Interviewer: How does a nanobody grip a surface where greasy side chains are mixed with polar amides and exposed backbone? That is the problem posed by this SCP2 sterol-binding domain-containing protein from Chloroflexota.

The target is: MPTIKQLFEWMPQYANEAAIQGVTKTIQFNVTGDDEGQYYIQVADGKVDTGEGAIENPDATITTPADVWLQITSGQLNGAVAYMTGKFKATGDLTVLMAMQNWFNMPGG

The starting nanobody is: QVQLVESGGGLVQAGGSLRLSCAASGSVTSSHAMGWYRQAPGKQRELVAAINGDGTIYYADSVKGRFTLSRDNAKNTVYLQMNSLKPEDTAVYYCNVGWMGRYWGQGTQVTVSS

Computed backbone of the complex, before any changes:
């Protein structure tokens, strides 16, 4: 599996350009555990950008262990199940959590 | 690269049973989570049950004890056994796989009459 840093570096190249048209949203990730750190996803102007650190006024904030997020993005763990069973926390605009599933064309699921 | 084919829906009387199937093809393996969602007219699509890559299974509270999810890894197929069906279970049922629910089947209608 990739590191959490590698995952965030790769995510923009998997953007689903049709799905992100007209979307203006930012998501703060507070990653806990072995590869802890802060990362953000910014969707605007038909593009996805990611980076390290904190972003001002995110639409949603996700706090997650690194392994949980890697399992979700690899398709091993259903993201809605993970949220509903408390494996990660989210605050802010939770409709963004549901919508982000459409923003990316991840390989292999 | 992923195709999902649902089957097994239909009309059934309250208290009856149905078994839904979802056959996956393409790059889906037993390490992928697969799940069932449903959408009733005028309502949002809701998670019904999911089996994760490690084999753990989640059920929505509304279906616990009545629905059973299973996976046949050799056929790359998940099954939803629905027992003690109620009219409120009436919905289009969708199979799903992929990160954050990326791939969806066409849906299969389940109608439970009183």
């Amino acid at each position: 599996m990739p590191t959490i840093k590698q995952l965030f570096e790769w995510m923009p190249q998997y953007a689903n350009e049709a799905a992100i048209q007209g979307v203006t949203k930012t998501i703060q990730f507070n990653v806990t555990g072995d590869d802890e750190g802060q990362y953000y996803i910014q969707v605007a102007d038909g593009k996805v950008d990611t980076g390290e650190g904190a972003i001002e006024n995110p639409d949603a904030t996700i706090t997650t262990p690194a392994d949980v997020w890697l399992q979700i993005t690899s398709g091993q763990l259903n993201g809605a199940v993970a949220y509903m069973t408390g494996k990660f926390k989210a605050t802010g605009d939770l409709t963004v959590l549901m919508a982000m599933q459409n923003w990316f064309n991840m390989p292999g699921g | 690269q992923v195709q999902l084919v649902e089957s097994g829906g239909g009309l059934v009387q309250a208290g009856g049973s149905l078994r839904l199937s979802c056959a996956a093809s393409g790059s889906v393996t037993s390490s992928h989570a697969m799940g069932w969602y449903r959408q009733a007219p005028g309502k949002q699509r809701e998670l019904v049950a999911a089996i994760n890559g490690d084999g753990t299974i989640y059920y929505a509270d509304s279906v616990k004890g009545r629905f059973t999810l299973s996976r046949d890894n050799a056929k790359n197929t998940v099954y939803l056994q629905m027992n003690s069906l109620k009219p409120e279970d009436t919905a289009v049922y969708y199979c799903n796989v992929g990160w954050m629910g990326r791939y969806w089947g066409q849906g299969t209608q389940v109608t439970v009459s009183s």

Designer: It must cover the greasy parts without stranding polar groups. All structures and outcomes here come from a model, so they are plausible but untested. Numbering is sequential along each chain, rather than by an antibody scheme.

Interviewer: In the starting design, our baseline, Gly53 hydrogen-bonds through its backbone to the target's Gln76, and Arg102 bonds to the target's Phe104 and Asn105. Does Gly53Val + Arg102Leu make the binder less effective?

Designer: Yes, it is predicted to be less effective, with no reliable pose. Losing arginine's hydrogen bonds may matter in this setting.

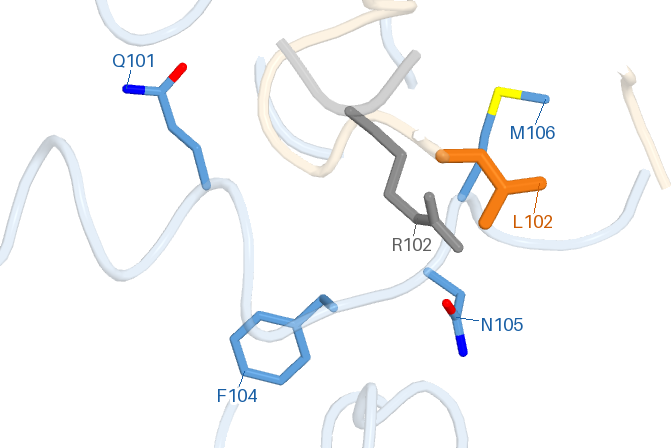
Arg102Leu near the target's Phe104 and Asn105, with the old side chain gray, the new orange and target residues blue. Dashes in these pictures mark polar contacts in a single prediction; a bond that most other predictions lack is treated as absent in the text.

Interviewer: Tyr58 rests on the target's Val81, Met84 and Thr85, Met100 on its Gln101, and Tyr103 grazes its Met106 and Gly109. What's the likely effect of Tyr58Val + Met100Arg + Tyr103Ser?

Designer: Likely a large gain in binding, and all three enter the baseline. Val58 keeps Val81 and Thr85. Arg100 bonds to the target's backbone at Ser74, Gly108 and Phe104, while Ser103 brushes its Asn102. The binder's third variable loop, CDR3, seems to settle differently, though no substitution can take sole credit.

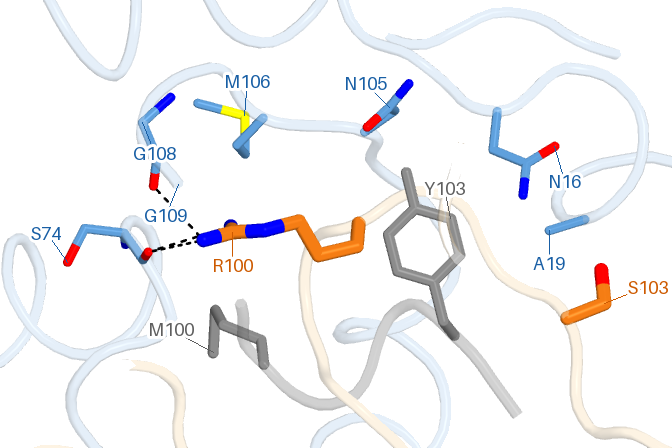
Met100Arg + Tyr103Ser near the target's Ser74 and Gly108, with the old binder overlaid on the new pose.

Interviewer: Ala33 bonds to the target's Gly75 and lies against its Leu77 and Asn78. Gly101's backbone bonds to the target's Asn16 and Phe104. Say what Ala33Ser + Gly101Ser does to the interaction.

Designer: It loosens the predicted interaction greatly. Ser33 keeps alanine's contacts and adds a bond to Gly75, but Ser101 loses both of glycine's bonds. I suspect the loop needs glycine's flexibility.

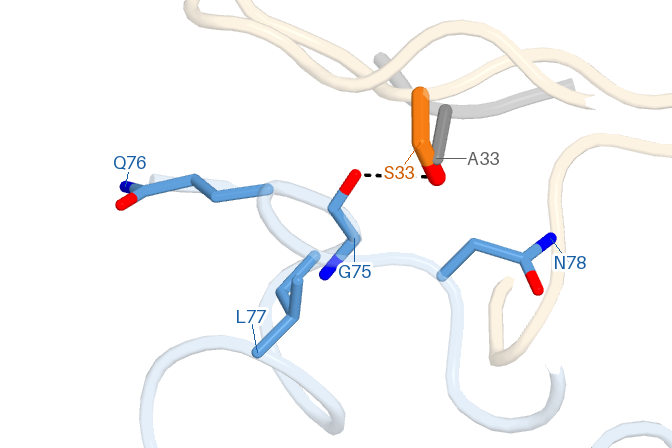
Ala33Ser beside the target's Gly75, Leu77 and Asn78.

Interviewer: Trp99 nestles among the target's Met11, Trp69, Ile72, Thr73, Met100, Gln101, Phe104 and Met106. Arg100 has its bonds to target backbone. Does Trp99His + Arg100Thr weaken binding?

Designer: Yes, greatly, in the model, and no credible pose remains. Histidine probably underfills that largely hydrophobic pocket, and threonine lacks arginine's reach.

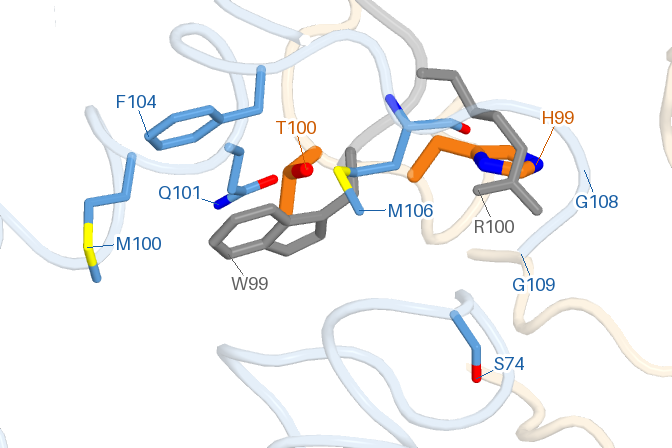
Trp99His + Arg100Thr near the target's Phe104 and Met106.

Interviewer: Trp99 fills that pocket, while Arg102 now only skims the target's Asn16 and Asn102. What should we expect from Trp99Met + Arg102Lys?

Designer: Likely a large loss, with the pose uncertain. Lysine keeps the charge, so I suspect methionine, which is greasy but lacks tryptophan's broad, rigid face.

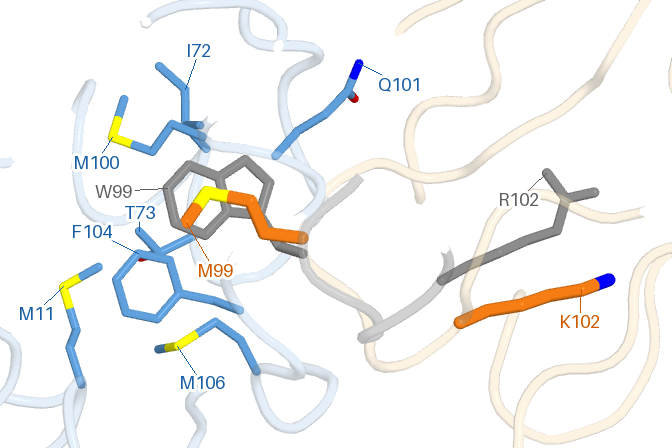
Trp99Met + Arg102Lys near the target's Met11, Ile72 and Phe104.

Interviewer: Gly98 grazes the target's Gln101, just before the pocket-bound Trp99 and hydrogen-bonded Arg100. Say what Gly98Thr + Trp99Asp + Arg100Lys does.

Designer: It loosens the modelled interaction sharply, leaving no dependable pose. Burying aspartate's charge among hydrophobic side chains would be costly.

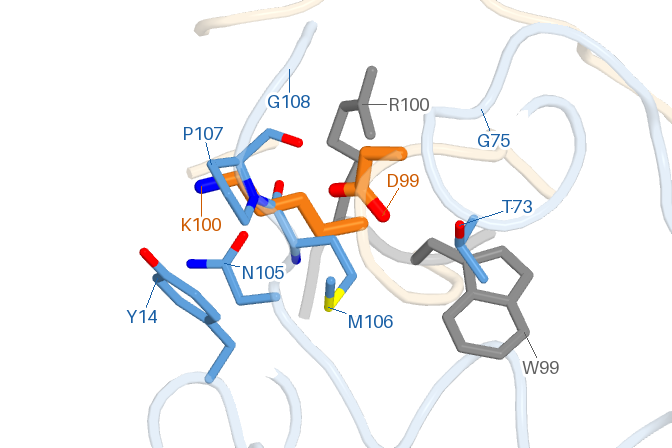
Trp99Asp + Arg100Lys overlaid on the baseline pose, near the target's Thr73 and Met106.

Interviewer: Gly35 just reaches the target's Asn78, Gly53 bonds to its Gln76, and Gly101 to its Asn16 and Phe104. Is Gly35Lys + Gly53Leu + Gly101Tyr less effective?

Designer: Yes, far less, by prediction, and the model cannot place it with confidence. Long or bulky side chains replacing glycines may crowd the interface.

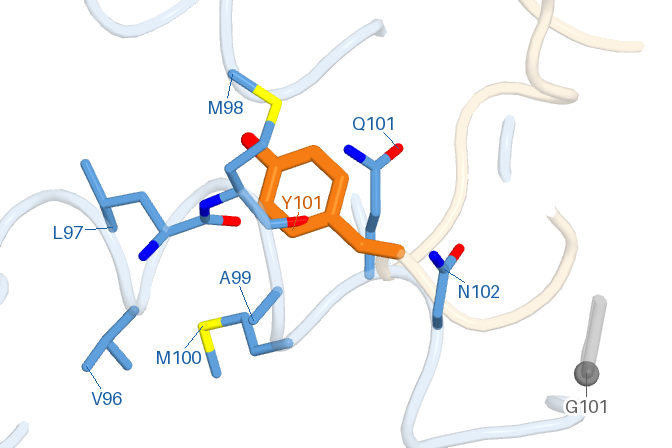
Gly101Tyr overlaid on the baseline pose, near the target's Met100, Gln101 and Asn102.

Interviewer: Ala33 sits against the target's Leu77 and Asn78, Arg100 binds target backbone, and Ser103 brushes the target's Asn102. What's the likely effect of Ala33His + Arg100Lys + Ser103Leu?

Designer: Likely a heavy loss, without a settled pose. Histidine may not fit alanine's space, and lysine offers fewer hydrogen-bond donors than arginine.

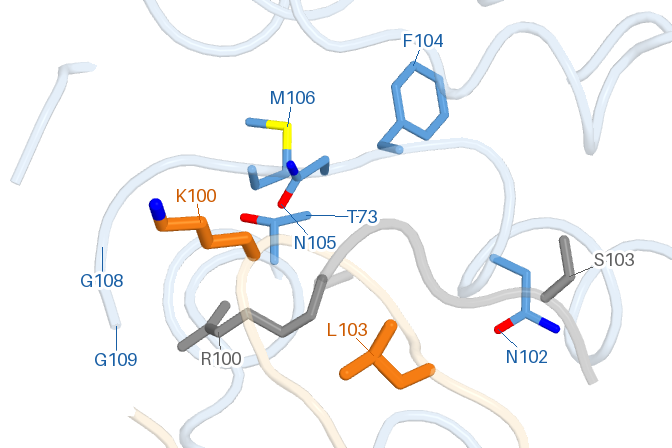
Arg100Lys + Ser103Leu overlaid on the baseline pose, near the target's Asn102 and Gly108.

Interviewer: Gly101 bonds to the target's Asn16 and Phe104, whereas Arg102 and Ser103 make only glancing contact. What does Gly101Ser + Arg102Gln + Ser103Phe do to the interaction?

Designer: It is predicted to loosen it severely, and no pose is trustworthy. Suspicion again falls on losing the glycine, though its neighbors may contribute.

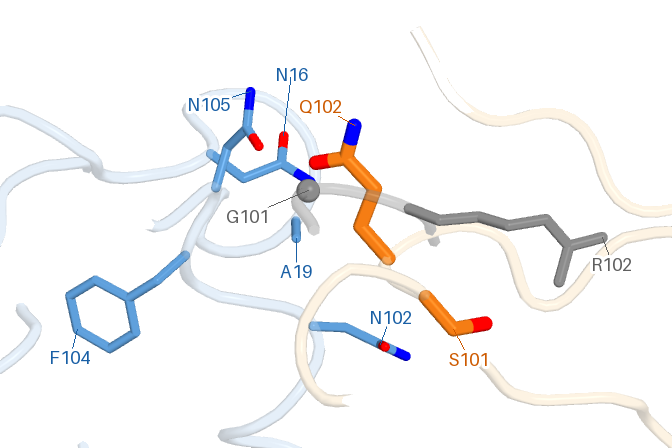
Gly101Ser + Arg102Gln overlaid on the baseline pose, near the target's Asn16 and Phe104.

Interviewer: Asn52 touches the target's Leu77 and bonds to its Asn78 backbone. Trp99 holds the pocket, and Gly101 its backbone bonds. Does Asn52Gly + Trp99Phe + Gly101His reduce binding?

Designer: Yes, predicted binding falls steeply, with no convincing pose. Phenylalanine stays aromatic, but with three contact points altered, this cannot show whether it would suffice.

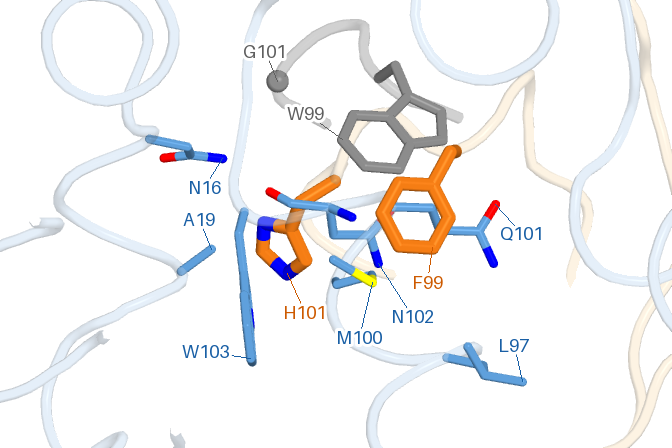
Trp99Phe + Gly101His overlaid on the baseline pose, near the target's Asn16 and Met100.

Interviewer: Gly53 still bonds to the target's Gln76, and Arg102 skims its Asn16 and Asn102. What's the likely effect of Gly53Val + Arg102Leu on this baseline?

Designer: Likely a gain, and both are carried forward. Val53 keeps the backbone bond and adds packing against Gln76. Leu102's backbone bonds to the target's Asn102, although Arg100 lets go of Ser74. This pair lost earlier, when Arg102 had hydrogen bonds to give up. With those already gone, replacing it presumably costs little.

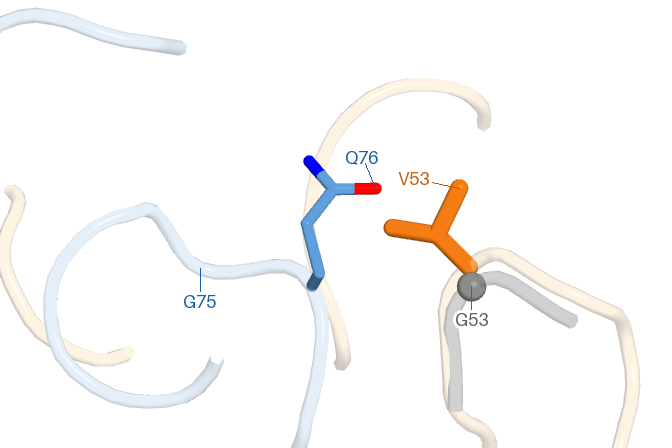
Gly53Val beside the target's Gly75 and Gln76.

Interviewer: Tyr59 grazes the target's Met84, Ser103 its Asn102, and Gly101 bonds to its Asn16 and Phe104. Say what Tyr59Arg + Gly101Asn + Ser103Asp does.

Designer: It loosens the computed interaction drastically, and the pose becomes unclear. Gly101 had the most contact to lose, so it is the likeliest cause.

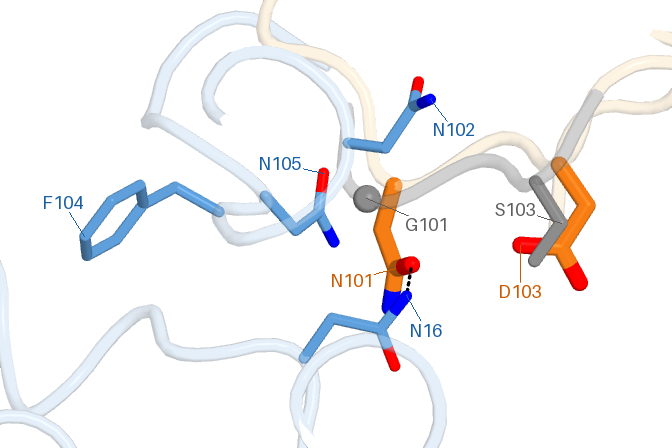
Gly101Asn + Ser103Asp near the target's Asn16, Asn102 and Phe104.

Interviewer: Arg100 and Leu102 bond through their backbones to the target's Phe104 and Asn102, respectively. Does Arg100Val + Leu102Ile make the binder less effective?

Designer: Yes, much less in the prediction, with no reliable pose. Side-chain contacts don't explain it. Both replacements branch next to the backbone, which may distort the loop.

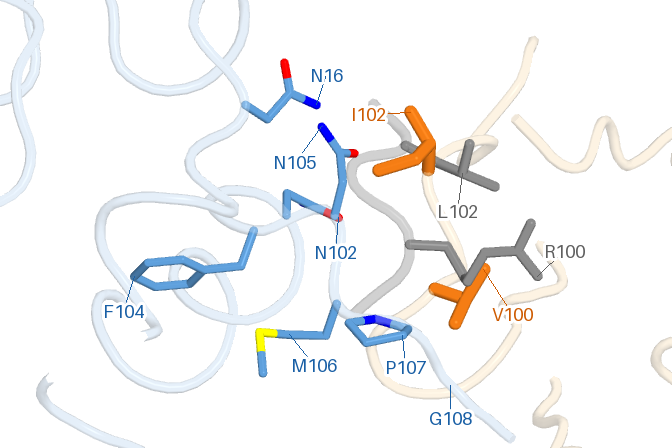
Arg100Val + Leu102Ile near the target's Asn102 and Phe104.

Interviewer: Ala33 lies against the target's Leu77 and Asn78, Trp99 occupies the pocket, and Leu102 bonds to the target's Asn102. What's likely with Ala33Arg + Trp99Leu + Leu102Thr?

Designer: Likely a large loss, with no clear placement. Arginine may be too big for its spot, and leucine too small for the pocket.

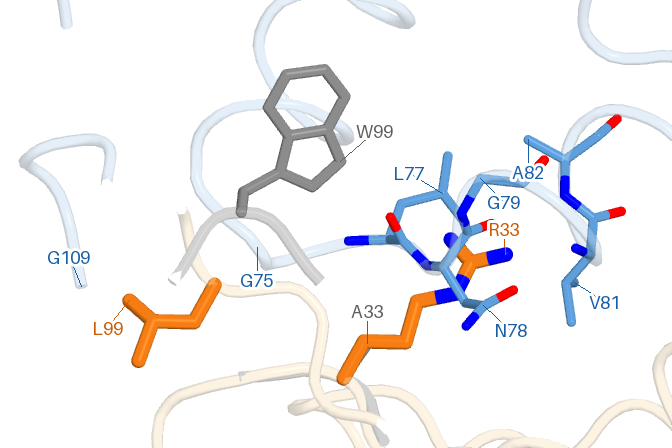
Ala33Arg + Trp99Leu overlaid on the baseline pose, near the target's Gly75, Leu77 and Asn78.

Interviewer: Val58 rests on the target's Val81 and Met84. Gly101 bonds to its Asn16 and Phe104, and Leu102 to its Asn102. Say what Val58Tyr + Gly101Ser + Leu102Arg does.

Designer: It loosens the predicted interaction, though a pose survives. Tyr58 trades Met84 for Thr85. Ser101 and Arg102 bond to Asn16, but the loop's bonds to Phe104 and Asn102 disappear. Serine again seems to disturb the backbone pairing.

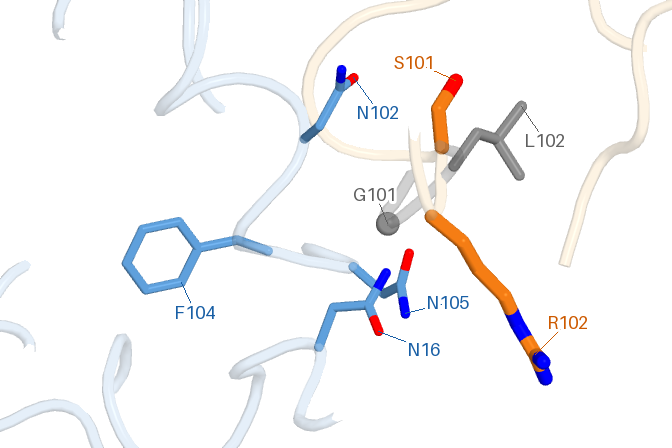
Gly101Ser + Leu102Arg near the target's Asn16, Asn102 and Phe104.

Interviewer: Tyr59 and Ser103 lightly touch the target's Met84 and Asn102, and Trp99 sits in the pocket. Does Tyr59Asp + Trp99Tyr + Ser103Asp weaken binding?

Designer: Yes, greatly, the model suggests, and no firm pose emerges. Tyrosine might bury a hydroxyl unfavorably, but the two new charges could also be responsible.

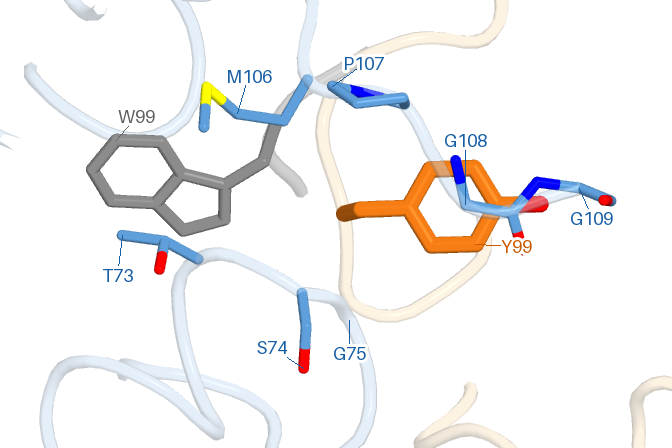
Trp99Tyr near the target's Thr73 and Met106.

Interviewer: Which design comes out best?

Designer: The one carrying Gly53Val + Tyr58Val + Met100Arg + Arg102Leu + Tyr103Ser. It is predicted to bind far better than the start, with a confidently modelled interface.

Its sequence is: QVQLVESGGGLVQAGGSLRLSCAASGSVTSSHAMGWYRQAPGKQRELVAAINVDGTIVYADSVKGRFTLSRDNAKNTVYLQMNSLKPEDTAVYYCNVGWRGLSWGQGTQVTVSS

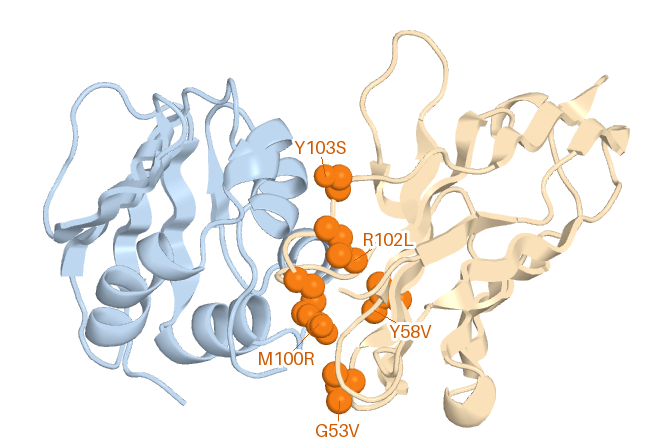
The final complex, with the target pale blue, the binder pale orange and substituted side chains as orange spheres.

Interviewer: So what does this target want from a binder?

Designer: The predictions favor Trp99 in the hydrophobic pocket, followed by Arg100, Gly101 and Leu102, whose backbones bond to the target's Phe104, Asn16 and Asn102. Along the target's Gly75 to Asn78, they favor small Ala33, hydrogen-bonding Asn52 and Tyr37, and compact Val53. Val58 and Leu47 supply nonpolar cover around the target's Val81.

They disfavor shrinking or charging position 99, adding a side chain at 101, replacing Arg100, or putting bulk at 33. These substitutions all came in combinations, so individual blame is inferred, and a pair that loses on one baseline can win on another.